Minibinder designs against RsfS

The target was the ribosomal silencing factor RsfS from Peptostreptococcaceae.

Target sequence: MNELKTIISAIKDKLGENIVILDIKKVSTISEYFIIASADNERKVSAIAKNVEDEMKNISYFAYSKEGYDTQKWIVLDYGECIVHIFKNEERAFYDLERLWKDAPYIDIDTILA

Starting binder: GIDGFLNPMKIVLRSLDKEEALKYVKDLREKLLKKVPEDDDEEKKAVKEAVEYLRKFIKEYFNQ

All structures and binding outcomes here were predicted by computer, and none was measured.

1. The starting binder received D17->V and L32->Q. Loop residue D17 had paired backbones with target V27, touched V27 and S28, and hydrogen-bonded to the T29 backbone; L32, in helix 2, had rested on target F94. The design ranked higher and became the parent. V17 kept all but the T29 bond, and Q32 still met F94. Removing a charge beside V27 may have helped, but neither change was tested alone.

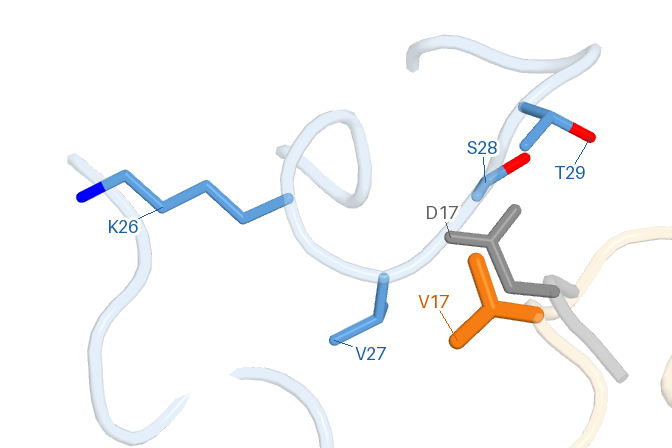
D17->V beside target V27, S28 and T29, with the old side chain gray, the new one orange and the target's residues blue. Here and below, any dashes link polar atoms that lie close in one sampled model; the text follows the consensus of the predictions, so the two can differ.

2. S15->N altered a helix 1 residue whose backbone had hydrogen-bonded to target S28, and L16->F a loop residue lying against target L100. This was a much poorer predicted binder. N15 bonded to S28 and F16 added target W101, but binder I11 lost target D78 and I83. The larger side chains may have displaced helix 1.

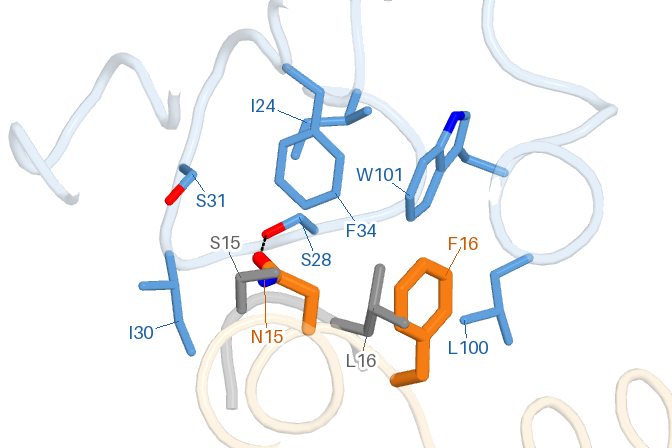
S15->N and L16->F near target S28, L100 and W101.

3. F5->V was paired with E20->D. In helix 1, F5 had contacted target K73, W74, E91 and Y95; in helix 2, E20 had touched target V27. The pair was predicted to weaken binding. V5 reached only W74 and Y95, and D20 hardly met V27. Both shorter side chains covered less surface, a plausible cause.

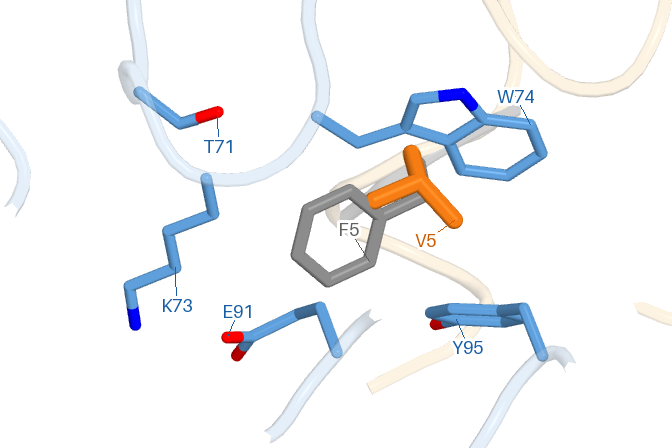
F5->V among target K73, W74, E91 and Y95.

4. This design combined F5->Q, L16->Q, K23->E and L28->F. F5 had occupied the target's W74/Y95 patch and L16 had met L100. In helix 2, L28 had lain on target F94 and Y95, while K23 had no stable partner. It ranked far lower, with no reliable binding pose. Making two hydrophobic contact residues polar was a possible cause.

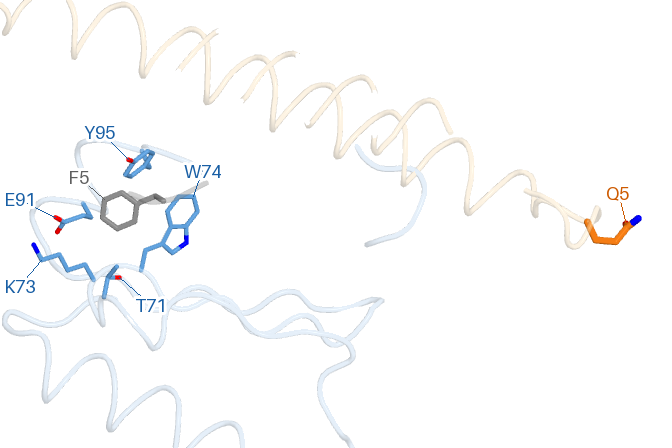
F5->Q laid onto the parent's pose, near target K73, W74 and Y95.

5. L16->W alone replaced the loop leucine that touched target L100. Predicted binding weakened sharply. W16 reached target V27, L100 and W101, yet binder F5 lost target K73, M9 lost Y95 and I11 lost D78. The bulky indole probably gained its local contacts at the expense of the fit along helix 1.

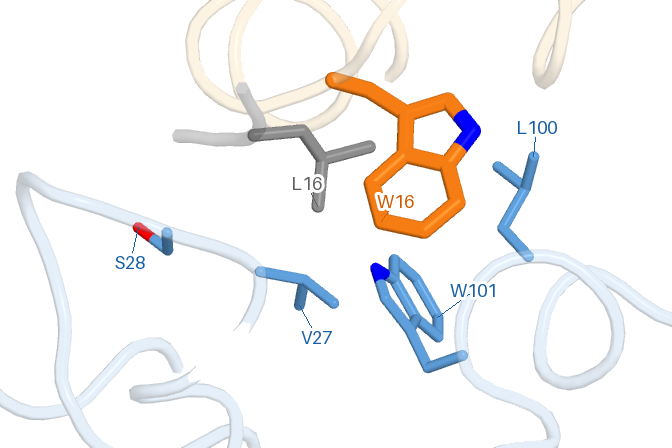
L16->W beside target V27, L100 and W101.

6. L16->I came with K35->V, in helix 2. The old residues had touched target L100 and F94, respectively. The ranking was essentially unchanged, and the parent stayed. I16 moved to target V27, and V35 had no lasting contact. A leucine-sized branched residue seemed tolerable at 16, and the contact at 35 dispensable.

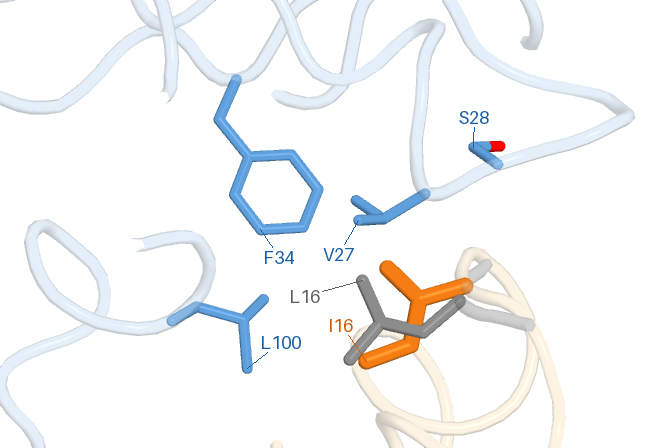
L16->I near target V27 and L100.

7. The changes were M9->Y and S15->A in helix 1, and E20->N and K31->N in helix 2. M9 had touched target W74 and Y95, S15 had bonded to S28, and E20 had met V27. K31 had lain on target F94, near R99, bonding to the A93 and F94 backbones. The design was predicted to bind far worse and could not be placed with confidence. Crowding by Y9 or the shorter reach of N31 may have contributed.

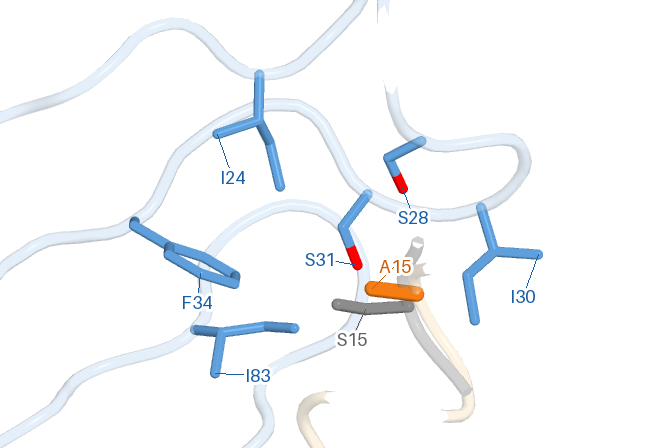
S15->A near target I24, S28 and F34.

8. L16->M was combined with D27->A, L28->Y and K35->L in helix 2. L16 had contacted target L100, D27 had grazed R99, L28 had covered F94 and Y95, and K35 had met F94. The result ranked much lower. M16 switched to target W101, A27 skimmed L100, Y28 kept only Y95, and L35 nearly left F94. Poorer coverage of that aromatic ring was one possible reason.

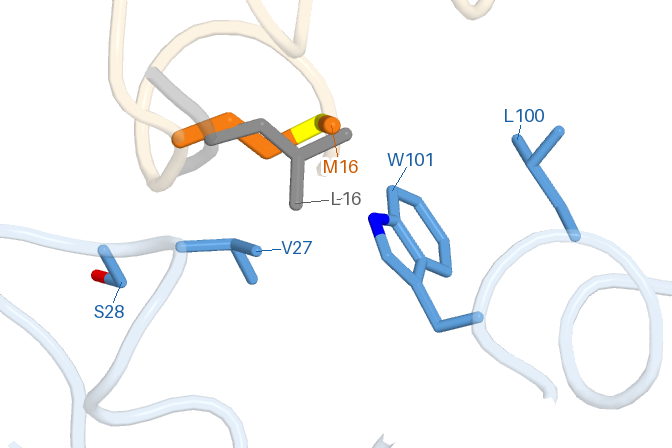
L16->M near target L100 and W101.

9. V17->M and Y24->H came next. V17 had adjoined target V27 and S28; Y24, in helix 2, had hydrogen-bonded to the target's Y95 backbone and touched L97 and R99. A far poorer predicted binder resulted. M17 kept its contacts and added T29, whereas H24 touched only L100. Histidine probably could not reach the backbone as the tyrosine hydroxyl had, though that change was not isolated.

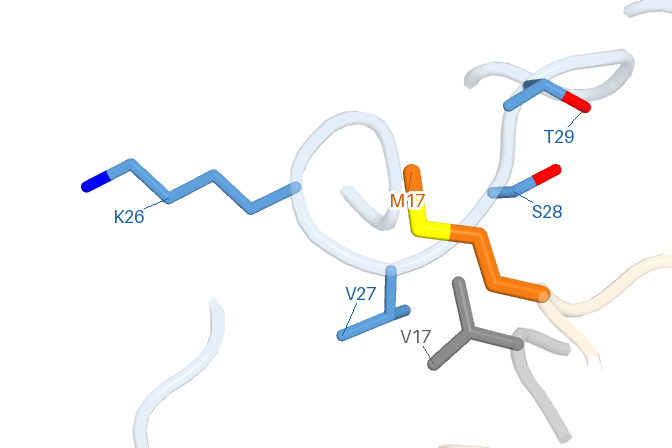
V17->M beside target V27, S28 and T29.

10. G4->D, N7->G and M9->L in helix 1 accompanied K35->Q. G4 had brushed target T71, N7 had met E67, M9 had lain on W74 and Y95, and K35 on F94. The set was predicted to strengthen binding and was carried forward. D4, L9 and Q35 kept the same partners, while G7 barely reached E67. Binder F5 gained target T71 and P8 gained V76, suggesting a closer seating of helix 1 that no single change could be credited with.

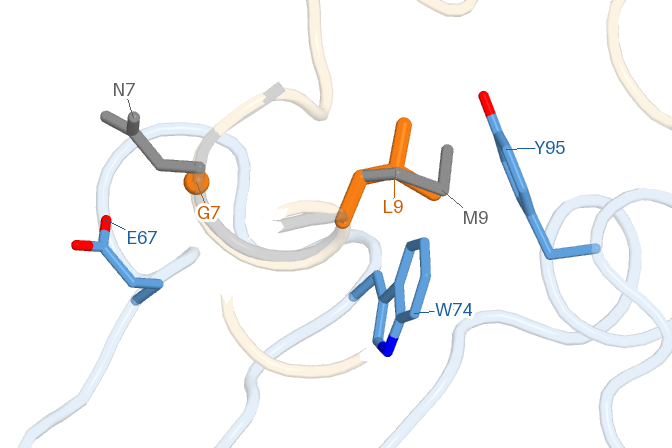
M9->L and N7->G with target E67, W74 and Y95.

11. G7->R replaced the glycine that had only grazed target E67. Predicted binding stayed about level, so G7 was retained. R7 packed against E67 and formed a salt bridge with it. Such a pair may gain little if it remains exposed to water and restrains a flexible side chain.

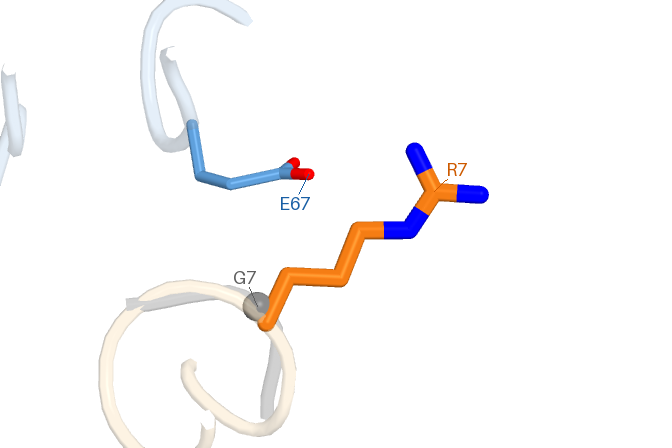
G7->R beside target E67.

12. F5->L and I11->V both altered helix 1. F5 had spanned target T71, K73, W74, E91 and Y95, and I11 had touched E67, V76, D78 and I83. The design ranked far below the parent. L5 merely brushed T71, and V11 kept only V76. Both smaller residues likely left target surface uncovered.

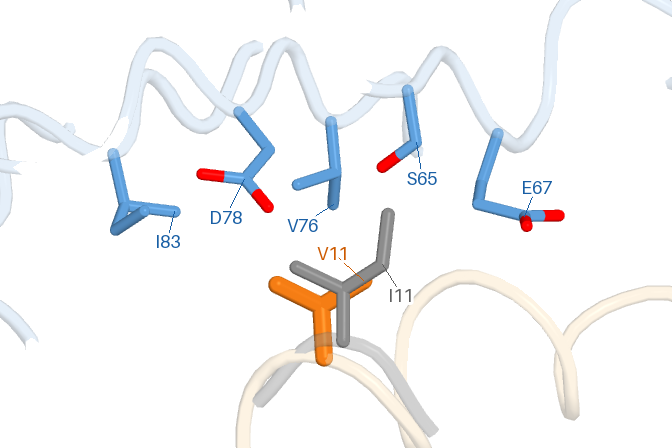
I11->V near target E67, V76, D78 and I83.

13. L9->V shortened the side chain lying on target W74 and Y95. It made no appreciable difference to the ranking, and L9 stayed. V9 touched both rings, so a smaller aliphatic group apparently sufficed.

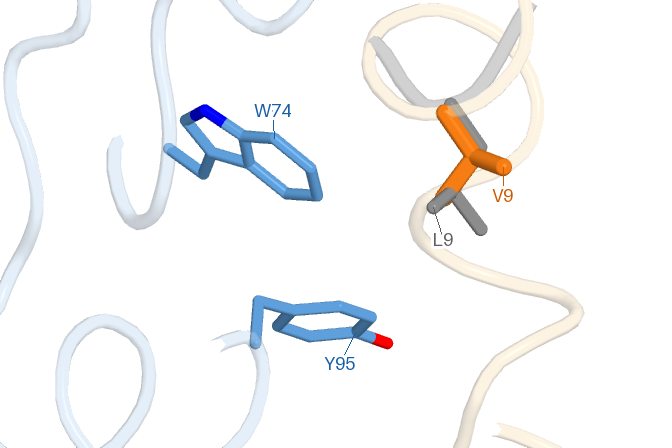
L9->V against target W74 and Y95.

14. P8->A, I11->L and V12->L in helix 1 were joined by L28->V. P8 had contacted target E67, W74 and V76; I11, the strand surface around V76; V12, F34, W74 and L97; and L28, F94 and Y95. Binding was predicted to be much weaker, and no dependable pose emerged. All the replacements were nonpolar, which suggested that shape mattered too.

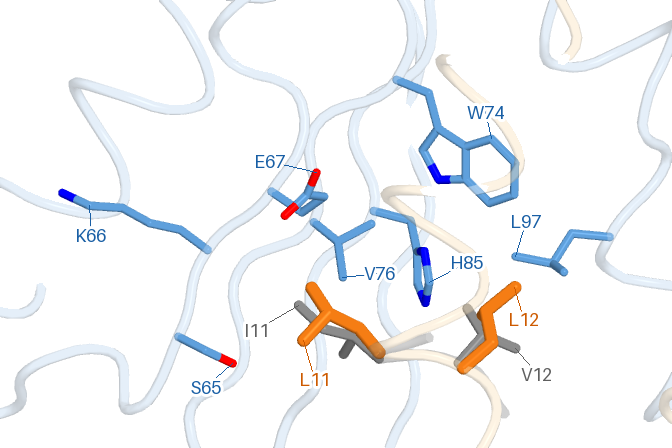
V12->L and I11->L near target W74, V76 and L97.

15. S15->R replaced the serine at the end of helix 1 whose backbone had bonded to target S28. This was a better predicted binder and became the parent. R15 packed against target I24, F34, I83 and W101 and formed a salt bridge with D78, although binder I11 lost D78 and I83. Arginine's long stem probably covered hydrophobic surface while its charged tip met the acid, a combination absent with R7.

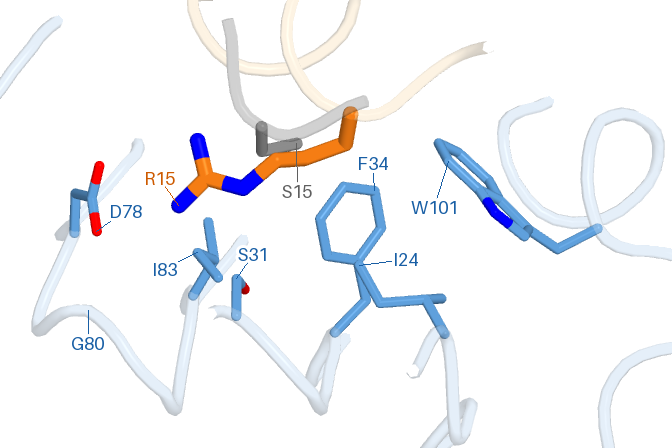
S15->R among target I24, F34, D78, I83 and W101.

16. The design carried I2->W and R14->K in helix 1, with L16->Y and Y24->R. I2 had skimmed target Y95, R14 had formed a salt bridge with D78, L16 had touched L100 and W101, and Y24 had met L100 and the Y95 backbone. It ranked much lower and lacked a trustworthy pose. Another large ring at 16 and the loss of Y24 were both plausible causes.

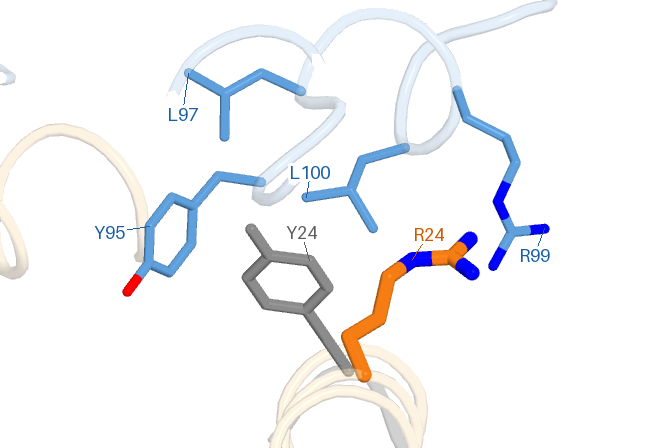
Y24->R laid onto the parent's pose, near target Y95, L97 and L100.

17. L9->Q put an amide where leucine had contacted target W74 and Y95. The design was predicted to bind far worse. Q9 kept W74 but lost Y95. Since valine had been tolerated, polarity was the likely problem: an amide against these rings would give up water without gaining a good hydrogen-bond partner.

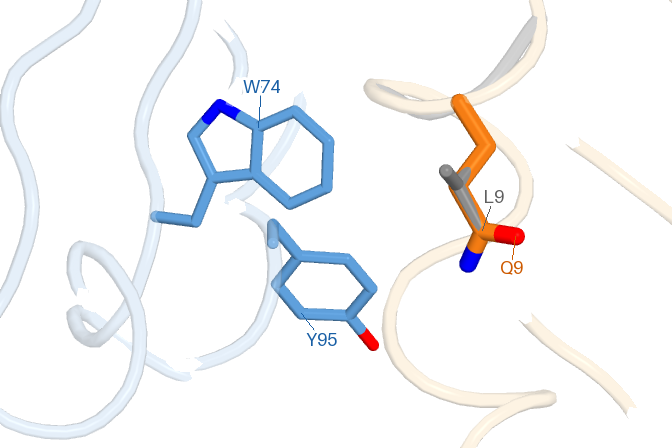
L9->Q beside target W74 and Y95.

18. P8->A, L9->F, Y24->V and L28->N spanned both helices. P8 had met target E67, W74 and V76; L9, W74 and Y95; Y24, L100 and the Y95 backbone; and L28, F94 and Y95. The ranking fell steeply, and the pose was too uncertain to read contacts from. Disturbing several partners of Y95 at once may have been responsible.

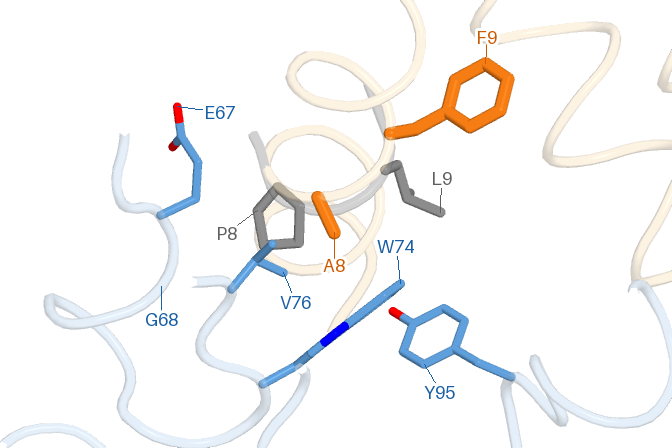
P8->A and L9->F near target E67, W74, V76 and Y95.

19. I2->E, F5->H, L16->Y and K31->E were made together. I2 had grazed target Y95, F5 had filled the W74/Y95 patch, L16 had met L100 and W101, and K31 had touched F94 and bonded to its backbone. The combination was predicted to weaken binding greatly. E2 had no stable contact, and H5 only brushed target T71, W74 and Y95. Y16 hydrogen-bonded to target W101 and E31 formed a salt bridge with R99, but these apparently could not offset the lost packing.

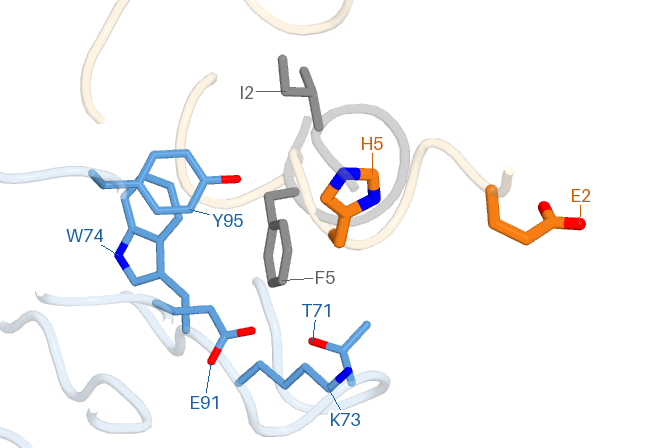
F5->H and I2->E near target T71, W74 and Y95.

Design 15 was the best overall, ranking far above the start with a confidently predicted interface. It carried G4->D, N7->G, M9->L, S15->R, D17->V, L32->Q and K35->Q.

Final binder: GIDDFLGPLKIVLRRLVKEEALKYVKDLREKQLKQVPEDDDEEKKAVKEAVEYLRKFIKEYFNQ

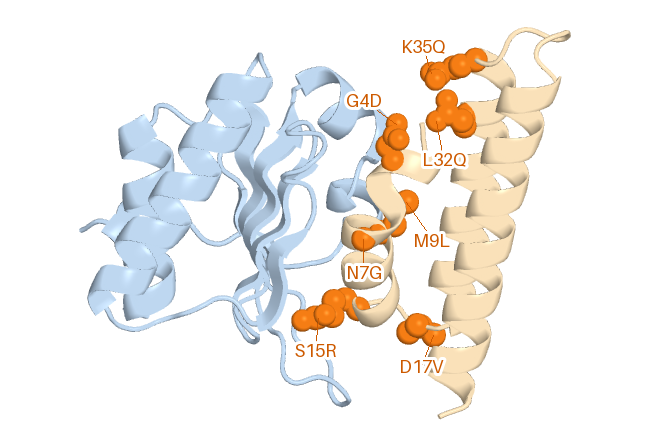
The final complex, with the target pale blue, the binder pale orange and side chains differing from the start as orange spheres.

The predictions favored close nonpolar packing around target W74, V76 and Y95, supplied by binder F5, P8, I11, V12 and an aliphatic residue at 9, where leucine or valine served. They favored arginine at 15, lying across target I24, F34, I83 and W101 and sharing D78 with binder R14. Position 16 suited a moderate, branched hydrophobic side chain. In helix 2, they favored keeping Y24 and K31 for bonds to the target backbone and L28 for covering target F94 and Y95. Evidence for these three, and for positions 5, 8, 11, 12 and 14, came only from combined changes.

The predictions argued against glutamine at 9, large rings at 16, and smaller or polar replacements for F5. A new salt bridge did not by itself improve predicted binding; it accompanied a gain only where the same side chain also covered hydrophobic surface.